Target, a flavodoxin-like domain-containing protein from Verrucomicrobiota: MQKSQIFFATQTGNSQEVAEKLQEELEASGIEVGCVDMFDSDPDKISELSHLYYVVSTWGEGEPPDDSVGYFEKLKEYPDGHYAGKKFAICGLGDSGYDIFNGFGKDLESELVRLGGVGIFERVDCDIDFEELSDPWIEKIVEHEKALRAEA

Starting binder, a nanobody: QVQLQESGGGLVQAGGSLRLSCAASGRISSIYQMGWYRQAPGKERELVATINSDDLLTYADSVRGRFTIARDNAKNTVYLQMNSLNPEDTAVYYCNAVIKEDNGLLLTEYWGQGTQVTVSS

Predicted complex (target, then binder):
């Protein structure tokens, strides 16, 4: 079952911008994928999904954006392996001028692994010039999604 | 092409300790994550512990505080120190590695053949 979903968690809008660019480039290739704010998402409903693409900011002392805390805390409530077999990729947006660079992206990765998810691309840790790393990440996801559909 | 070789399994009495090792060999550009899973007869394979390239650690709740994962980057090797073993820890333990492919961001998952751990009461 190849159902993919894009999630973003943002403080200033930059993560949403990256997530929407990913969605736009997928649509340009004929691939429809949802793009939702983690605030508006229910982790119970991702059981139907096979591929999870996260674009997330880090704030404060390595913390998630305020609106994404509920989603992340609910993930922690699931037993180990709850998402066994799901694939994920994470694009983190941060600022290397702070002590904890991209802490939420790292914490989210650890939690998805505990839940049995398997990363399919290396997590990117973007700095304030986020397009430099996010653009290649988007290109790889578009290529991957096209390859998945060619095999199906 | 990458091979994973586990060692250190065996028979131990409850309350005892074992240390598992897993060495990765072959064409390895960089290791993104290594870890241990286990599978008891008739059960699904479950995560035990992982460590990634940033030293982020993950432990299953059933082993937290008793098991410790560590790595030796120079040897492409991961270790699992298992203390306070009980019969419920009896399983085949599999090494797992997530390795970055030469051509960018792609990650590929590899599995070892497994090593038996048996804990007698």
């Amino acid at each position: 079952m190849q159902k993919s979903q894009i999630f973003f968690a943002t403080q200033t809008g930059n993560s949403q911008e990256v997530a929407e660019k990913l969605q736009e480039e997928l649509e340009a290739s004929g691939i429809e994928v949802g793009c939702v704010d983690m605030f508006d998402s229910d982790p119970d409903k991702i059981s139907e999904l096979s591929h999870l693409y996260y674009v997330v900011s880090t704030w404060g002392e390595g913390e998630p954006p305020d609106d994404s805390v509920g989603y992340f805390e609910k993930l922690k409530e699931y037993p180990d392996g709850h998402y066994a077999g799901k694939k994920f990729a994470i694009c983190g947006l941060g600022d290397s001028g702070y002590d904890i660079f991209n802490g939420f992206g790292k914490d989210l990765e650890s939690e998805l692994v505990r839940l049995g998810g398997v990363g399919i691309f290396e997590r990117v840790d973007c700095d304030i010039d986020f397009e430099e790393l996010s653009d290649p990440w988007i290109e790889k996801i578009v290529e991957h999604e096209k390859a998945l559909r060619a095999e199906a | 092409q990458v091979q994973l070789q586990e060692s250190g399994g065996g028979l131990v009495q409850a309350g005892g300790s074992l240390r598992l090792s897993c060495a990765a060999s072959g064409r390895i550009s960089s290791i993104y994550q290594m870890g241990w899973y286990r599978q008891a007869p008739g059960k699904e394979r479950e995560l035990v512990a992982t460590i990634n390239s940033d030293d982020l650690l993950t432990y299953a709740d059933s082993v937290r505080g008793r098991f410790t994962i560590a790595r030796d980057n120079a040897k492409n090797t991961v270790y699992l120190q298992m203390n306070s073993l009980n019969p419920e820890d009896t399983a085949v333990y599999y090494c797992n590695a997530v390795i970055k492919e030469d051509n960018g961001l792609l990650l590929t998952e590899y599995w070892g053949q497994g090593t038996q751990v048996t804990v007698s009461s």

Residues are numbered sequentially along each chain, not by an antibody scheme. The binder's CDR3 loop lies along target residues V118 to E122 and reaches a helix bearing W137 and K140. CDR1 and CDR2 face another target helix, which carries E109, S110, V113 and R114.

All structures and binding outcomes here are computed predictions, not measurements. Each variant edits the best design so far, called the parent.

## Variant 1: positions 33 and 59

The edits are Q to W at position 33 in CDR1 and Y to H at position 59 in CDR2. Q33 rests against target V113, and Y59 grazes target D80.

Following these edits, the binder is predicted to bind much less tightly. No reliable pose emerges. Tryptophan may be too bulky here, but neither edit is tested alone.

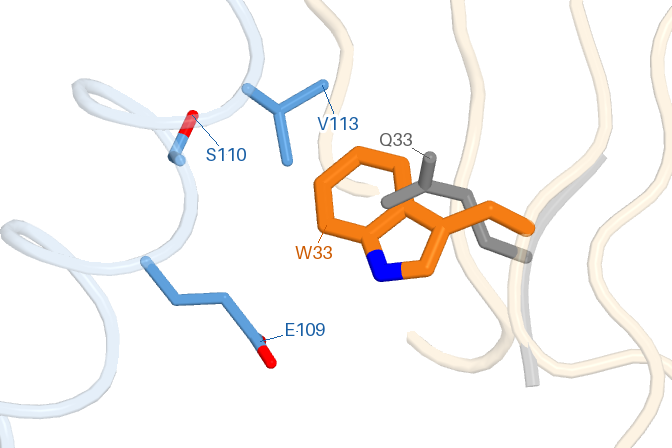
Q to W at position 33 near target E109, S110 and V113, with the old side chain gray, the new one orange and target residues blue. In every panel, a dashed line is a polar contact in that particular model; some don't hold up in repeat predictions, and the text doesn't count them.

## Variant 2: positions 105 and 108

CDR3 takes L to M at position 105 and T to V at position 108. L105 touches target F121, V124, W137 and K140, and shares a backbone hydrogen bond with E122. T108 has no lasting contact.

With these edits, engagement will likely be enhanced, and this variant becomes the parent. M105 keeps target F121, W137 and the backbone bond, while V108 stays clear of the target. Binder Y32 switches its hydrogen bond from target E109 to E122, and binder V98 meets target V118. Flexible methionine may fit the hydrophobic patch better, though its contribution is not isolated.

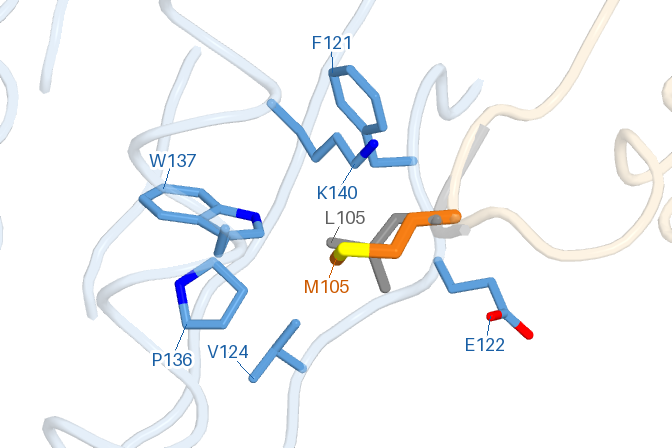
L to M at position 105 among target F121, V124, W137 and K140.

## Variant 3: position 107

The edit is L to F at position 107 in CDR3. L107 lies along target G119 through E122, with a backbone hydrogen bond to I120.

In the model, this edit seems unfavorable to binding. F107 keeps the same contacts, but binder Y32 leaves target E122 and bonds to target E109 again. The larger ring may disturb neighboring residues.

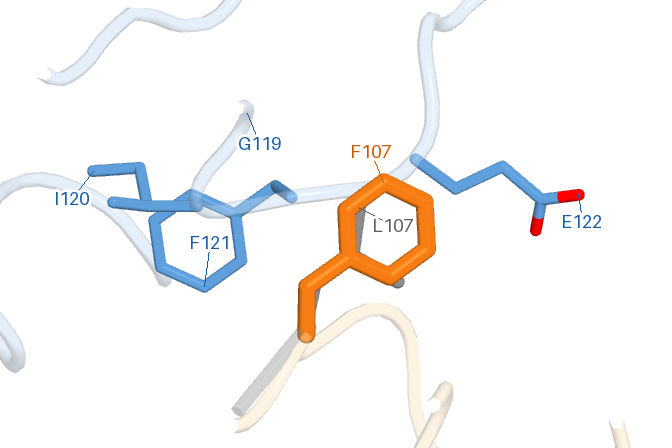
L to F at position 107 beside target G119 through E122.

## Variant 4: positions 98 and 107

CDR3 takes V to I at position 98 and L to P at position 107. V98 touches target V118, and L107 pairs with the backbone of target I120.

Following these edits, the binder is expected to bind far less tightly, and its placement is uncertain. Proline lacks an amide hydrogen and restricts the backbone, so it plausibly disrupts the pairing. Isoleucine may add crowding.

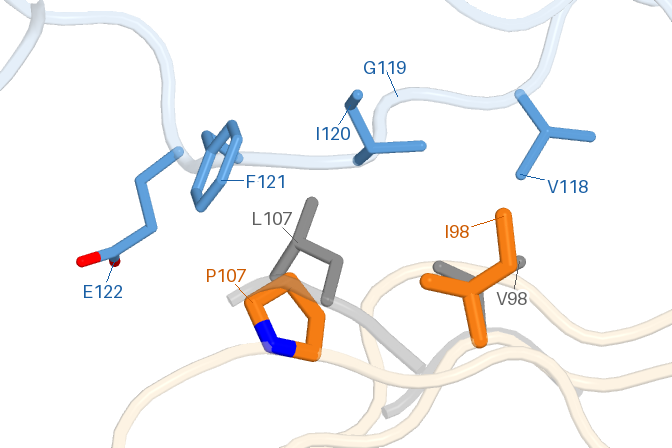
V to I at position 98 and L to P at position 107, laid onto the parent's pose beside target V118 through E122.

## Variant 5: positions 33 and 104

The edits are Q to W at position 33 and G to R at position 104 in CDR3. Q33 now only brushes target V113, as G104 does target E122.

With these edits, predicted engagement is severely impaired, and no dependable pose is found. Sharing this outcome with variant 1 makes W33 suspect, although arginine could also be repelled by target K140.

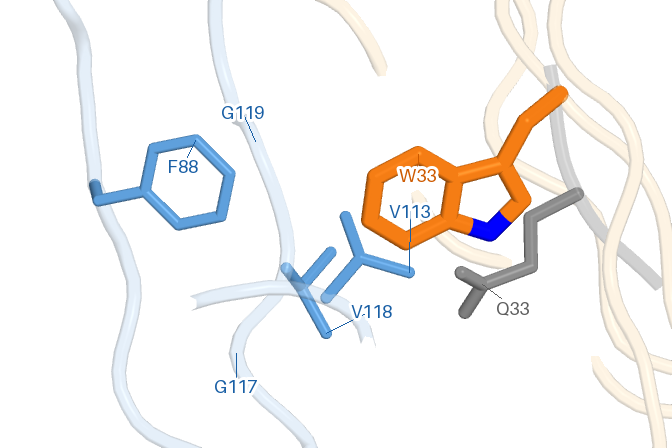
Q to W at position 33 near target F88, V113 and G117 through G119.

## Variant 6: positions 105 and 107

The edits are M to F at position 105 and L to I at position 107. M105 touches target F121 and W137, and L107 covers target G119 through E122.

This pair appears strongly unfavorable to predicted binding, leaving the complex poorly defined. A rigid ring and a side chain branched next to the backbone could each distort this closely fitted stretch.

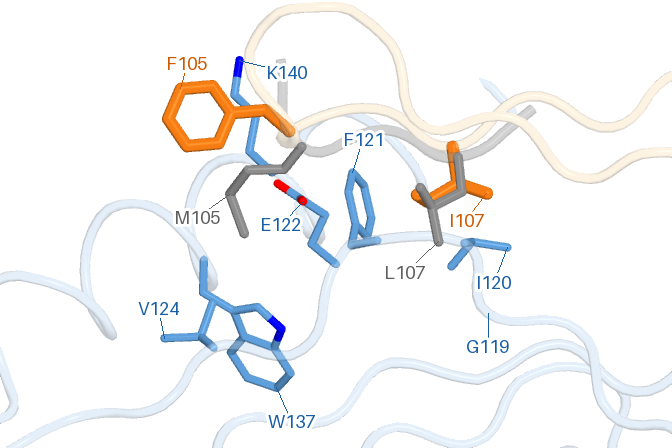
M to F at position 105 and L to I at position 107, laid onto the parent's pose near target I120, F121 and W137.

## Variant 7: positions 32 and 100

The edits are Y to K at position 32 in CDR1 and K to Y at position 100 in CDR3. Both old residues touch target E122, Y32 through a hydrogen bond and K100 through a salt bridge.

Following this swap, the binder is predicted to bind much more weakly and has no trustworthy pose. Net charge is unchanged, which suggests that the placement of ring and charge matters.

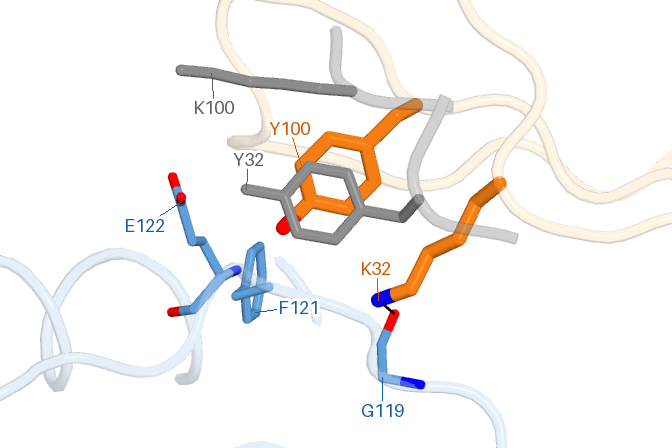
Y to K at position 32 and K to Y at position 100 near target G119, F121 and E122.

## Variant 8: positions 58 and 105

The edits are T to Y at position 58 in CDR2 and M to L at position 105. T58 sits against target D80 and R114, and M105 against target F121 and W137.

With these edits, engagement will likely be greatly impaired. The model cannot place the binder with confidence. Since the starting design accommodates L105, the bulky tyrosine is the likelier cause.

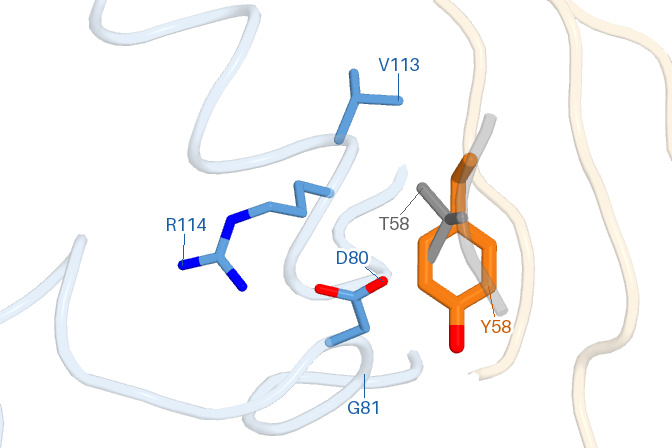
T to Y at position 58 near target D80, V113 and R114.

## Variant 9: position 107

The edit is L to D at position 107, where leucine covers target G119 through E122.

This edit seems highly unfavorable to modelled binding and yields no credible pose. Aspartate probably costs twice, removing hydrophobic packing and bringing a negative charge near target E122.

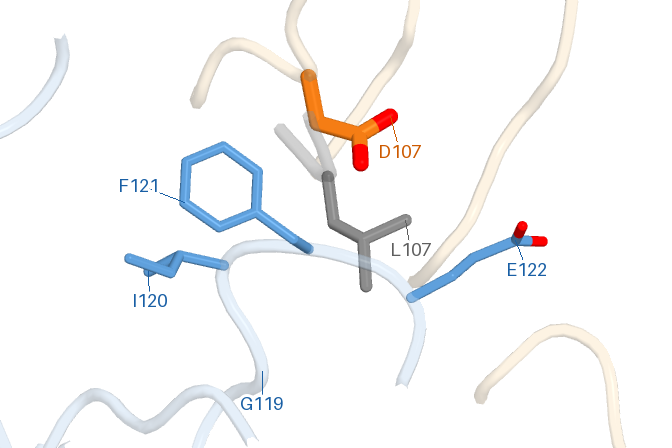
L to D at position 107 beside target G119 through E122.

## Variant 10: positions 58 and 100

The edits are T to Q at position 58 and K to H at position 100. T58 touches target D80 and R114, and K100 forms a salt bridge with target E122.

Following these edits, the binder is expected to bind far less tightly. It shifts, and Q58 bonds to the backbone of target S110. H100 still touches E122 but, being mostly neutral, makes no salt bridge. Binder L56 loses target S110 and V113, and binder E46 approaches the like-charged target D80. Either edit could drive these changes.

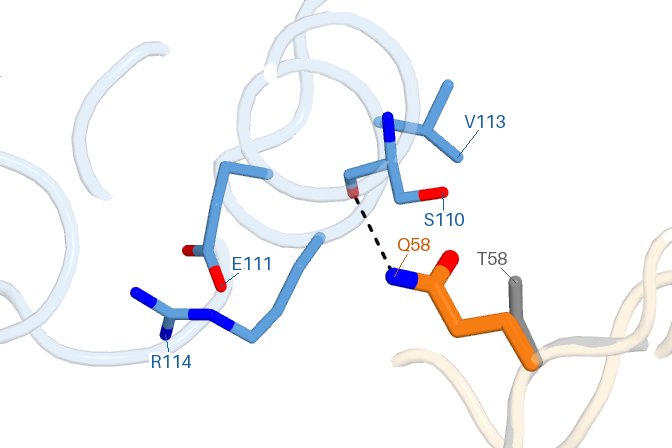
T to Q at position 58 near target S110, V113 and R114, with the old binder laid onto the new pose.

## Variant 11: positions 58 and 106

The edits are T to Y at position 58 and L to Y at position 106 in CDR3. T58 meets target D80 and R114, and L106 leans on target F121.

With these edits, predicted engagement is sharply impaired and the pose is unresolved. As in variant 8, Y58 may be too large, though Y106 cannot be cleared.

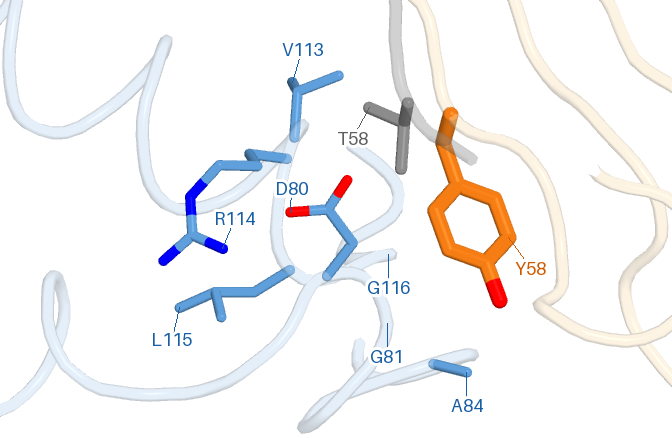
T to Y at position 58 near target D80, A84, V113 and R114.

## Variant 12: position 58

The edit is T to V at position 58, where threonine touches target D80 and R114.

This edit appears favorable to predicted binding, and the variant becomes the parent. V58 keeps both neighbors and adds target V113, although binder Y59 loses a backbone hydrogen bond to D80. Valine has threonine's shape with a methyl in place of the hydroxyl, which likely suits the nonpolar V113 without adding bulk.

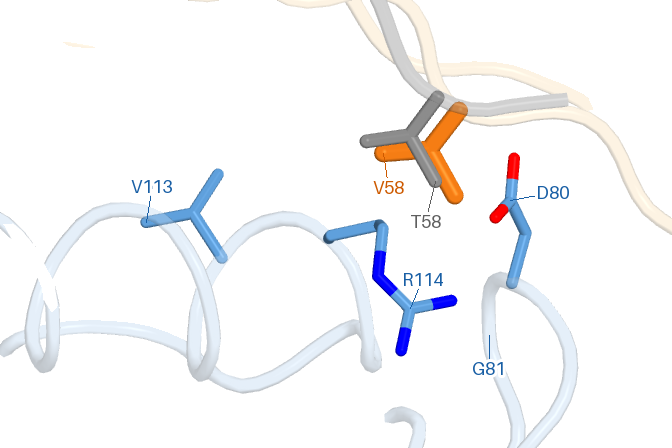
T to V at position 58 beside target D80, V113 and R114.

## Variant 13: positions 58 and 109

The edits are V to H at position 58 and E to W at position 109 in CDR3. V58 touches target D80, V113 and R114. Binder E109 touches target V118 and forms a salt bridge with K87.

Following these edits, the binder is predicted to bind much less tightly, without a convincing pose. Both crowding at 58 and loss of the salt bridge are plausible causes.

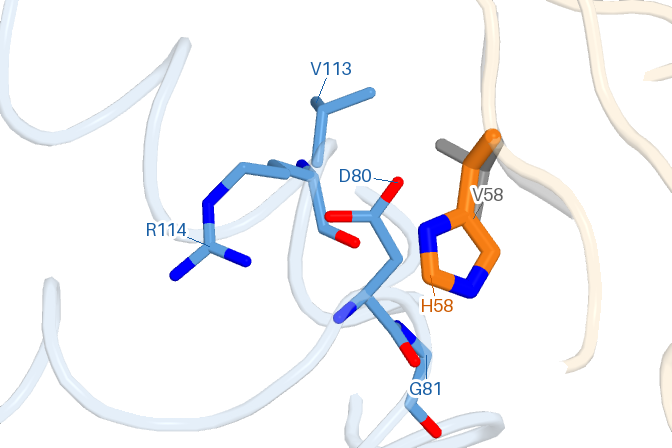
V to H at position 58, laid onto the parent's pose near target D80, V113 and R114.

## Variant 14: positions 56 and 100

The edits are L to P at position 56 in CDR2 and K to S at position 100. L56 rests on target S110 and V113, and K100 pairs with the charge of target E122.

With these edits, engagement will likely be badly impaired. The binder shifts, P56 makes no lasting contact, and S100 offers E122 a hydrogen bond instead of a salt bridge. Binder R64 also loses its salt bridge to target D80. Lost packing and lost charge pairing may both contribute.

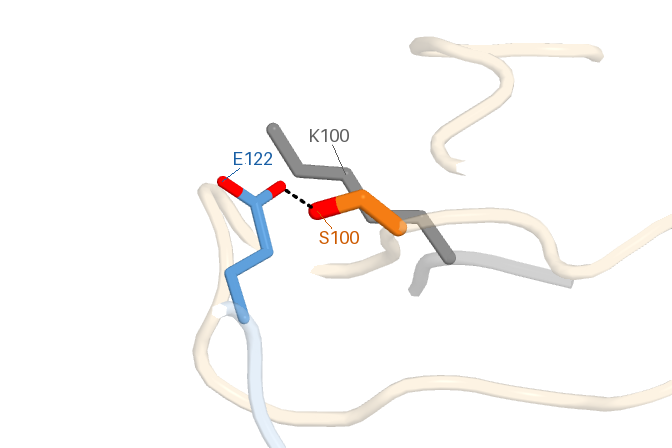
K to S at position 100 beside target E122.

## Variant 15: positions 98 and 104

The edits are V to A at position 98 and G to D at position 104. V98 touches target V118, and G104 skims target E122.

This pair seems favorable to modelled binding, and the variant becomes the parent. D104 forms a salt bridge with target K140, while A98 only grazes target V118 and G119. Binder Q33 gains a hydrogen bond to the backbone of target G117, and binder Y32 settles against target E109 and G119, though binder E109 loses target V118. Aspartate complements the lysine, and alanine may let CDR1 approach more closely, but their effects are not separated.

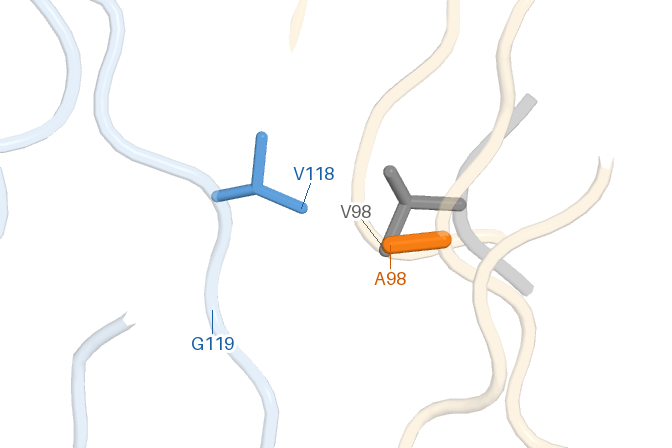
V to A at position 98 beside target V118 and G119.

## Variant 16: position 59

The edit is Y to L at position 59, where tyrosine scarcely reaches target D80.

Following this edit, the binder is expected to bind about as tightly as the parent, which is retained. L59 is equally peripheral, so this side chain probably contributes little.

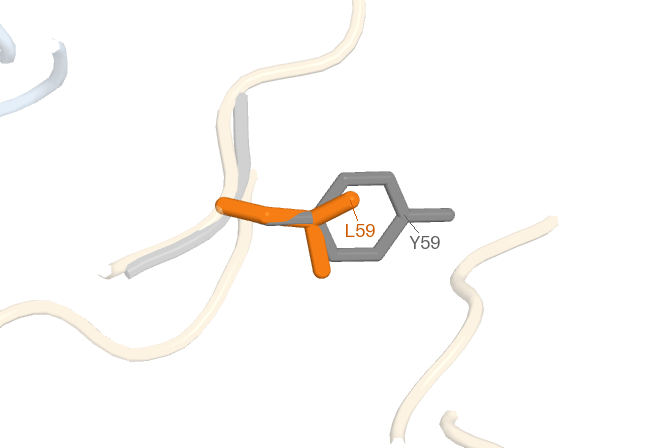
Y to L at position 59, with no target residue close enough to be drawn.

## Variant 17: position 33

The edit is Q to R at position 33. Q33 now hydrogen bonds to the backbone of target G117 and G119.

With this edit, predicted engagement is impaired. R33 touches target V113 and forms a salt bridge with target E109, but the binder shifts. The backbone bonds disappear, binder Y32 leaves target G119, and binder L47 leaves target A84. The new charge pair apparently does not repay the lost fit.

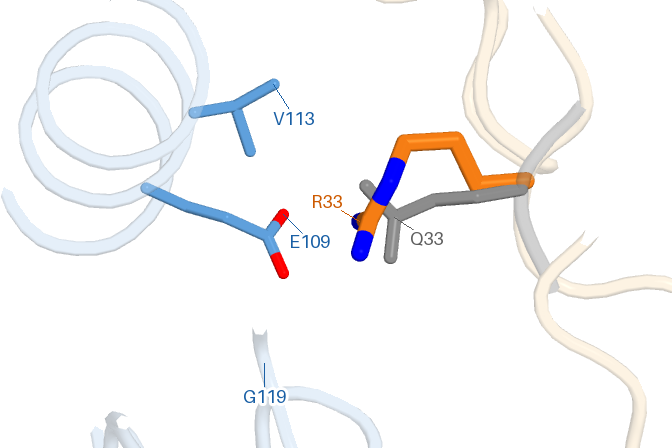
Q to R at position 33 near target E109, V113 and G119, with the old binder laid onto the new pose.

## Variant 18: positions 100 and 105

The edits are K to R at position 100 and M to W at position 105. K100 forms a salt bridge with target E122. M105 now touches target F121, V124, P136, W137 and K140.

This pair appears strongly unfavorable to predicted binding. R100 keeps the salt bridge, W105 trades target F121 for L133, and binder Q33 loses its bond to target G119. Tryptophan may overfill the patch, but arginine could share the cost.

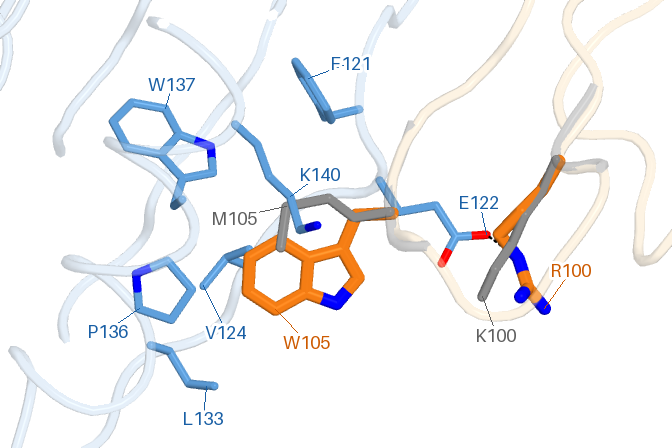
K to R at position 100 and M to W at position 105 near target F121, E122, L133 and W137.

## What the target wants

Variant 15 is the best design, predicted to bind far better than the start and with a confidently modelled interface. It carries T to V at position 58, V to A at 98, G to D at 104, L to M at 105 and T to V at 108.

Final binder: QVQLQESGGGLVQAGGSLRLSCAASGRISSIYQMGWYRQAPGKERELVATINSDDLLVYADSVRGRFTIARDNAKNTVYLQMNSLNPEDTAVYYCNAAIKEDNDMLLVEYWGQGTQVTVSS

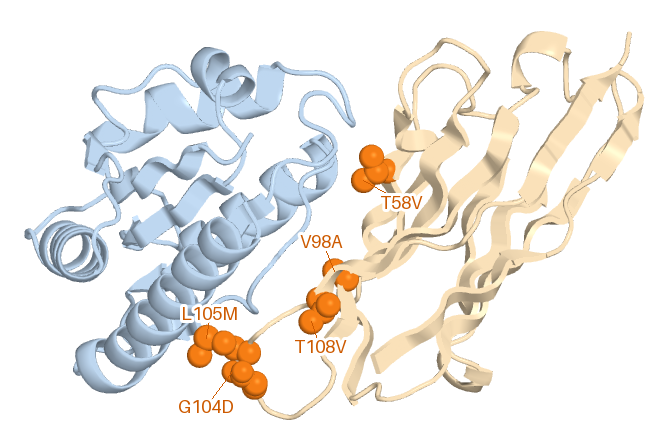
The final complex, with the target pale blue, the binder pale orange and side chains that differ from the start as orange spheres.

The predictions favor a CDR3 that pairs its backbone with target I120 and E122 and covers the adjacent surface with aliphatic side chains. Methionine suits binder position 105, against target F121 and W137, and leucine suits 107. Around this core, the best design places complementary charges: binder K100 with target E122, D104 with K140, E109 with K87 and R64 with D80.

In CDR1, the predictions favor Y32 against target E109 and G119, and Q33 bonding to the target's glycine backbone, perhaps helped by a small residue at binder position 98. In CDR2, they favor L56 and a compact, nonpolar V58 against the target helix bearing V113 and R114. Binder position 59 tolerates leucine.

They disfavor phenylalanine or aspartate at binder position 107 and arginine at 33. On the less certain evidence of paired edits, they also argue against large side chains at 33 and 58, aromatic rings at 105, proline at 56 or 107, and losing the positive charge at 100.